# Editing a nanobody against a HicB-like antitoxin

The target was a HicB-like antitoxin of toxin-antitoxin system domain-containing protein from Planctomycetota.

Target sequence: MQTFTVTIAKGEKFYIAQCKEHSNCFTQGKTIEEAIHNIKEVIELILEIKKPKIKVVLKEALVNAL

Starting nanobody, numbered sequentially along the chain: QVQLQESGGGLVQPGGSLRLSCAASGFTDYIIGDSWVRQAPGEGREWVSTIDALTGSTYYADSVKGRFTIARDNVKNTLYLLMDSLKSDDTAVYYCARQTLGSRPKIYWGQGTQVTVSS

The two are predicted to dock like this:
């Protein structure tokens, strides 16, 4: 089944989750775990796919570490 | 107590226009985004449009691009869907949905408004 790529980066207050393949699938979370939970709900809502599989990529943490 | 209430539906001929409203009240949590979703009789729901509350960016299903416009009025706390060039395929109950982030993230739904496009 299709696996969606979700980038997670720290915003001003919350983590921002964005589905790479679908720009209309975005959300936020207070933690990385919450952002992952929330993006799955958004994908279910917008793409009408139950129990989507995702691959998480941490953007802000990797950039800041460099 | 949070509430979303849709209005503005009705009967319209093909090629006509309608403006749907979604009045929001009682929301104190951070708003992530607002969406319109529709459901035709005997079918599953279909996502129509989303507006990002942070950036104002708008997104549309391919079936409605160029015909529908989503907008927010932050003063009135109201979400709109402006529908032009309506087709019979647009006949459905239209729901607004709001995603919030606070002590618990949640998606809230209105009760829906009927749009009927009939010749």

All structures and outcomes here were computed predictions, not laboratory measurements.

1. The first candidate carried D52N, at a binder aspartate in CDR2 that lay against target F26. The edit was predicted to stabilize the complex, giving us a new running best. N52 kept that contact, while binder I32 gained one with target F26 and binder L101 one with target K30. A neutral amide was probably easier to bury beside an aromatic ring than a charge.

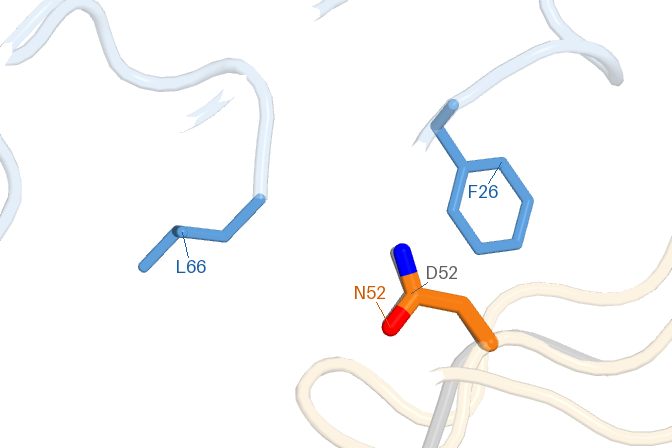
D52N beside target F26 and L66, with the old side chain gray, the new one orange and target residues blue. Here and below, any dashes link polar atoms that lie close in one sampled model; the discussion ignores those that don't recur across predictions.

2. Next came L101I in CDR3, where the leucine touched target F14, Q28, G29 and K30. Predicted stability hardly moved, so the running best stayed. Isoleucine kept all but G29, and binder Y30 lost its hydrogen bond to target Q28. Either hydrophobic shape apparently served here.

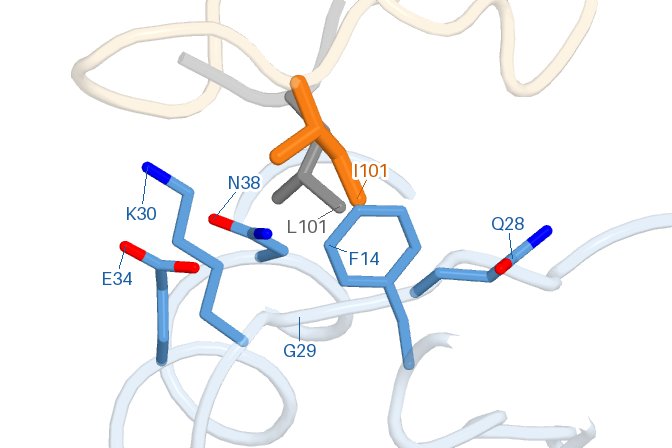
L101I with target F14, Q28, G29 and K30.

3. Y30P replaced a CDR1 tyrosine that rested on target F14 and Q28 and hydrogen-bonded to the latter. This was predicted to destabilize the complex and was dropped. Proline made no lasting contact, and binder L101 lost target K30. In this pose, the tyrosine's ring and hydroxyl seemed useful.

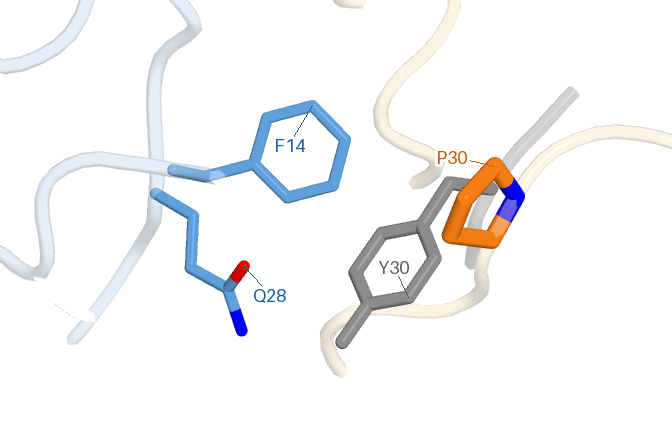
Y30P with target F14 and Q28.

4. With Q99L, we turned to a CDR3 glutamine that hydrogen-bonded to target T27. The candidate was predicted to stabilize the complex and became the running best. Leucine met V42 on a target helix, and the pose shifted: binder T50 reached target N24, binder L54 reached target Q28, and binder R104 formed a salt bridge with target E41. Binder Y30 lost its hold on target F14 and Q28. The hydrophobic pairing and the other new contacts presumably outweighed the losses.

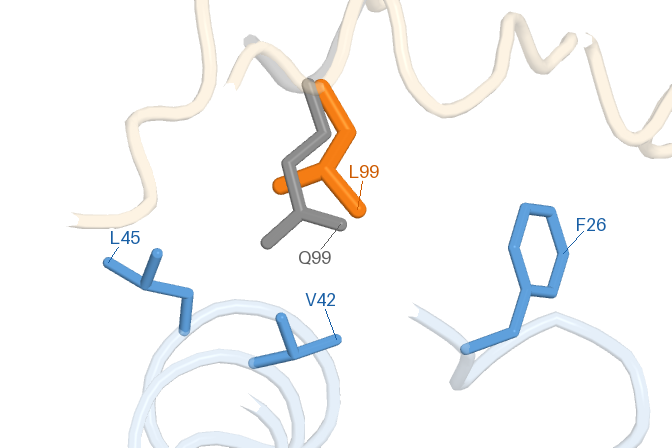
Q99L near target F26, V42 and L45, with the old binder laid onto the new pose.

5. T55I changed a CDR2 threonine that had no regular partner on the target. It was predicted to stabilize the complex and was carried forward. The isoleucine only grazed target I16. It may have extended the hydrophobic edge of the interface, though so light a contact explained little.

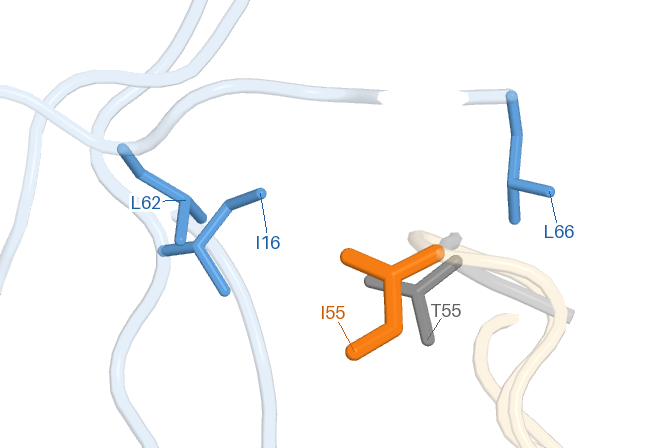
T55I with target I16, L62 and L66.

6. Next door, L54S replaced a leucine nestled against target T27 and Q28. The predicted effect was to destabilize the complex, and leucine stayed. Serine held no persistent contact, probably because it was too short to cover this stretch of target strand.

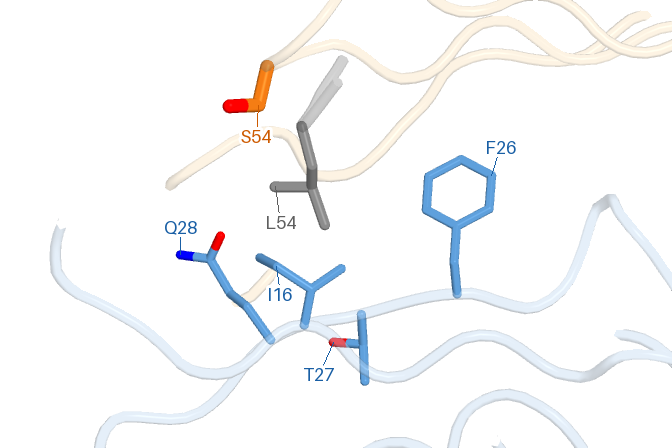
L54S with target I16, F26, T27 and Q28.

7. K106R exchanged a CDR3 lysine that just brushed target L45. The complex was predicted to be about as stable as before, leaving the running best in place. Arginine brushed the same residue, suggesting that the two positive side chains were interchangeable at this margin.

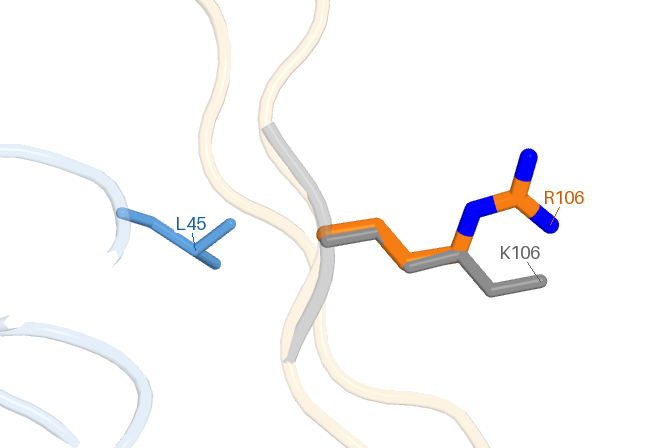
K106R beside target L45.

8. The next candidate combined L54V/L99I/K106N. Binder L54 had lain on target T27 and Q28, L99 on target V42, and K106 lightly on target L45. Together the edits were predicted to destabilize the complex, and none was kept. V54 only skimmed target Q28, I99 met target I46 instead of V42, and N106 still grazed L45. Binder R45 gained a salt bridge with target E48. Poorer fit of the beta-branched side chains was plausible, but no single edit could be blamed.

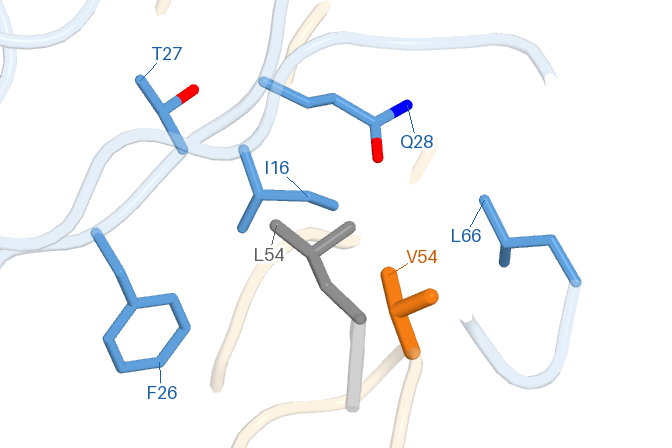
L54V with target I16, F26, T27 and Q28.

9. Y30L/L54I/R104A involved all three binder loops. Y30 had been grazing target Q28, L54 covered target T27 and Q28, and R104 lay against target E41 in a salt bridge. The combination was predicted to destabilize the complex greatly and was discarded. No reliable pose emerged from which to read contacts. Alanine could not form the salt bridge, which offered one explanation, although the other edits may also have contributed.

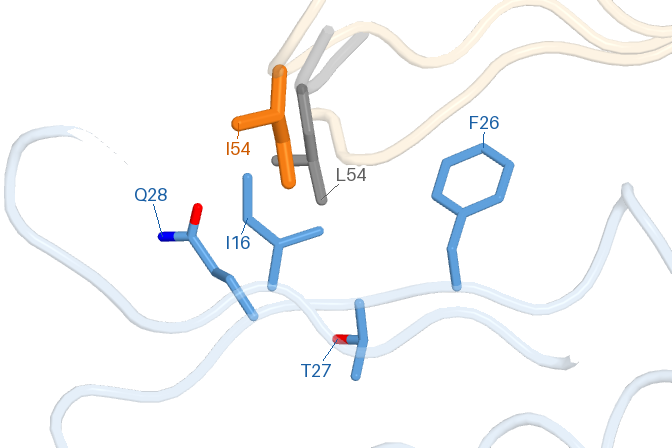
L54I with target I16, F26, T27 and Q28.

10. In Y30P/D34E/K106R, the original binder residues touched little: Y30 skimmed target Q28, D34 in CDR1 had no steady partner, and K106 skimmed target L45. Predicted stability was essentially unchanged, and the running best stood. Neither P30 nor E34 engaged the target, while R106 kept the light touch. Proline was probably tolerated now because the earlier shift in pose had already loosened the tyrosine's contacts.

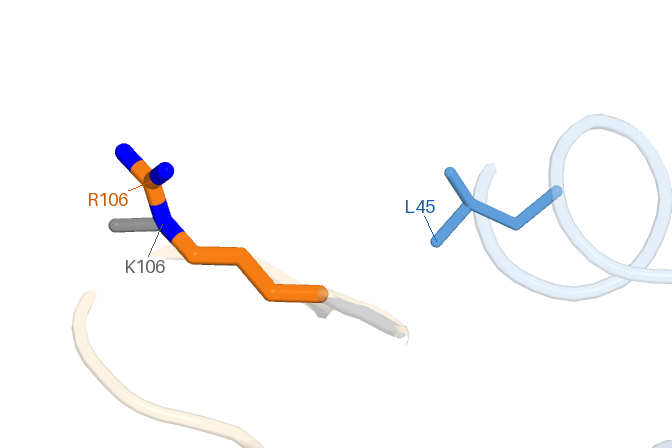
The K106R edit of this candidate, beside target L45.

11. T50P/N52Y/R104Q altered binder T50, which touched target N24 and F26, N52, which also touched F26, and R104, the salt-bridge partner of target E41. This set was predicted to destabilize the complex severely and went no further. The binder could not be placed with confidence. Proline may have distorted the backbone, tyrosine may have crowded target F26, or the missing charge may have mattered. Both this candidate and the ninth removed R104, but neither isolated it.

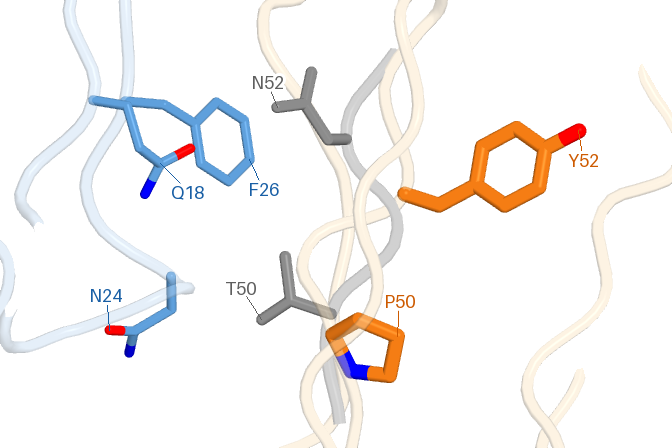
T50P/N52Y near target Q18, N24 and F26, with the variant laid onto the earlier design's pose.

12. L99F changed only the binder leucine that sat against target V42. It was predicted to destabilize the complex sharply, so leucine remained. There was no trustworthy pose to inspect, but the rigid ring was probably too bulky for the space beside the target helix. Hydrophobicity alone did not appear to be enough.

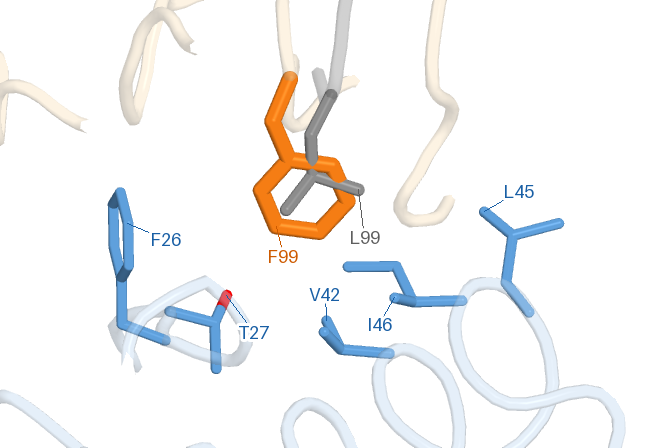
L99F among target F26, T27, V42, L45 and I46.

13. Back in CDR1, I32L replaced an isoleucine in contact with target F26 and T27. This edit was predicted to stabilize the complex and joined the running best. Leucine touched the same residues, so the contacts did not explain the gain.

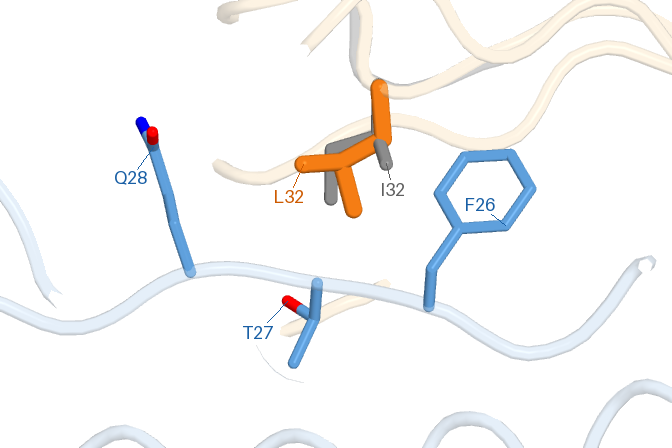
I32L with target F26, T27 and Q28.

14. A53L/K106R/I107L followed. Binder A53 in CDR2 had no lasting contact, while in CDR3, K106 grazed target L45 and I107 rested against it. The trio was predicted to stabilize the complex, and all three edits went forward. L53 still lacked a partner and R106 still grazed L45, but L107 spanned target L45 and I46. Broader coverage of that hydrophobic helix face was a plausible reason, especially as K106R alone had been neutral, but the contributions were not separated.

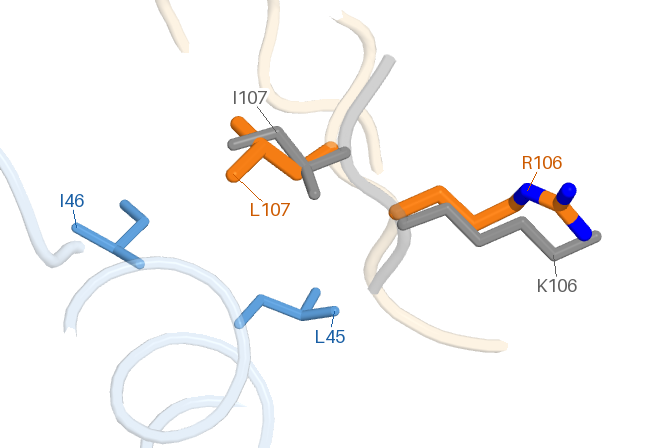
I107L/K106R with target L45 and I46.

15. L32I restored the original residue where binder leucine touched target F26 and T27. It made little difference to predicted stability, and the running best kept leucine. Isoleucine held only T27, while binder R45 gained a salt bridge with target E48, perhaps compensating. Leucine's earlier advantage thus seemed to depend on the surrounding sequence.

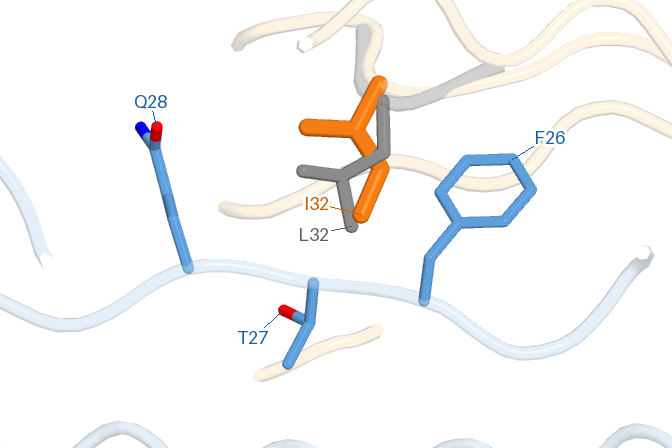
L32I with target F26, T27 and Q28.

16. L101R put a charge in place of a binder leucine that by now leaned only on target Q28. The candidate was predicted to destabilize the complex and was set aside. Arginine still touched Q28, binder L32 reached it too, and binder R45 paired with target E48. These contacts did not account for the loss, though partly burying a charge may have been costly where leucine and isoleucine had both served.

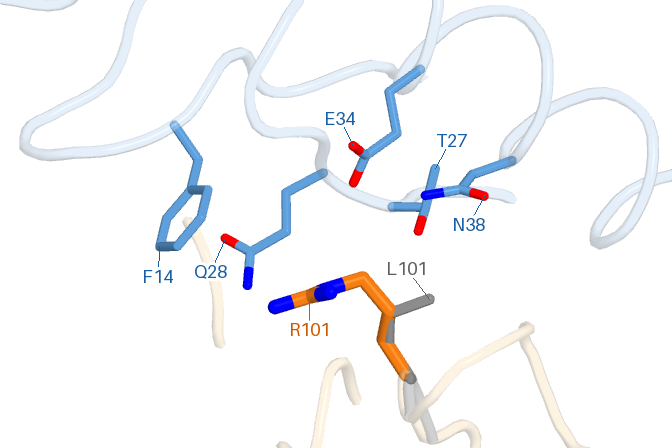
L101R with target F14, Q28, E34 and N38.

17. Y30P was tried alone again, with the binder tyrosine now only brushing target Q28. Predicted stability stayed about level, and the edit was not adopted. Proline had no regular contact, and binder L32 picked up target Q28. Compared with the third candidate, this suggested that the tyrosine mattered only while the pose held it against the target.

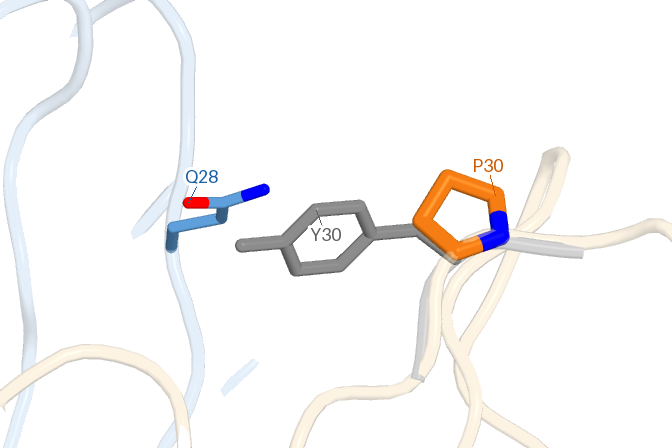
Y30P beside target Q28.

The best design overall was the fourteenth candidate, carrying I32L/D52N/A53L/T55I/Q99L/K106R/I107L. Its interface was modelled with confidence, and its complex was predicted to be far more stable than the starting one.

Final sequence: QVQLQESGGGLVQPGGSLRLSCAASGFTDYILGDSWVRQAPGEGREWVSTINLLIGSTYYADSVKGRFTIARDNVKNTLYLLMDSLKSDDTAVYYCARLTLGSRPRLYWGQGTQVTVSS

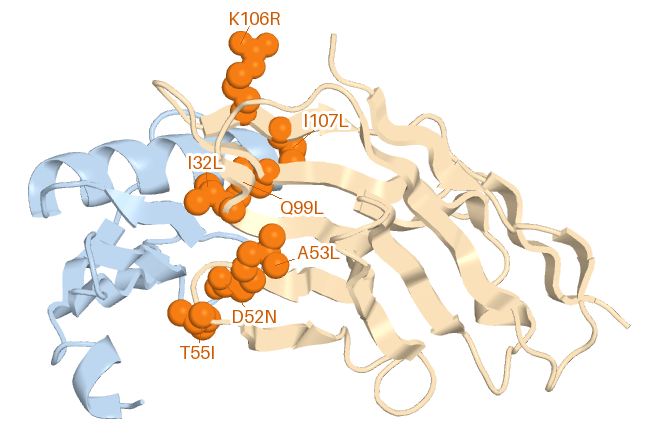
The final complex, with the target pale blue, the binder pale orange and side chains that differ from the start as orange spheres.

So what did this target want from a binder? Along the target strand from F26 to Q28, the predictions favored uncharged, mostly hydrophobic cover. Binder L32 lay on target F26 and T27, L54 on target I16, T27 and Q28, and L101 on target Q28, with I55 also meeting target I16. Asparagine was preferred to aspartate at binder position 52, where it touched target F26 and, in the final model, hydrogen-bonded to target Q18. Binder W47, T50 and Y59 lined the target loop at S23 and N24, though none was tested alone.

On the target helix, the predictions favored leucine at binder position 99 against V42. The best design also set binder L107 against target L45 and I46, P105 against target N38, E41 and V42, and positively charged R104 against target E41, although their separate contributions remained unknown.

The predictions argued against phenylalanine at binder position 99, serine at 54 and arginine at 101, and, with less certainty about the cause, against combinations that removed R104 or put a beta-branched residue at 54. Binder position 106 accepted lysine or arginine, and position 30 tolerated proline only after the pose had shifted.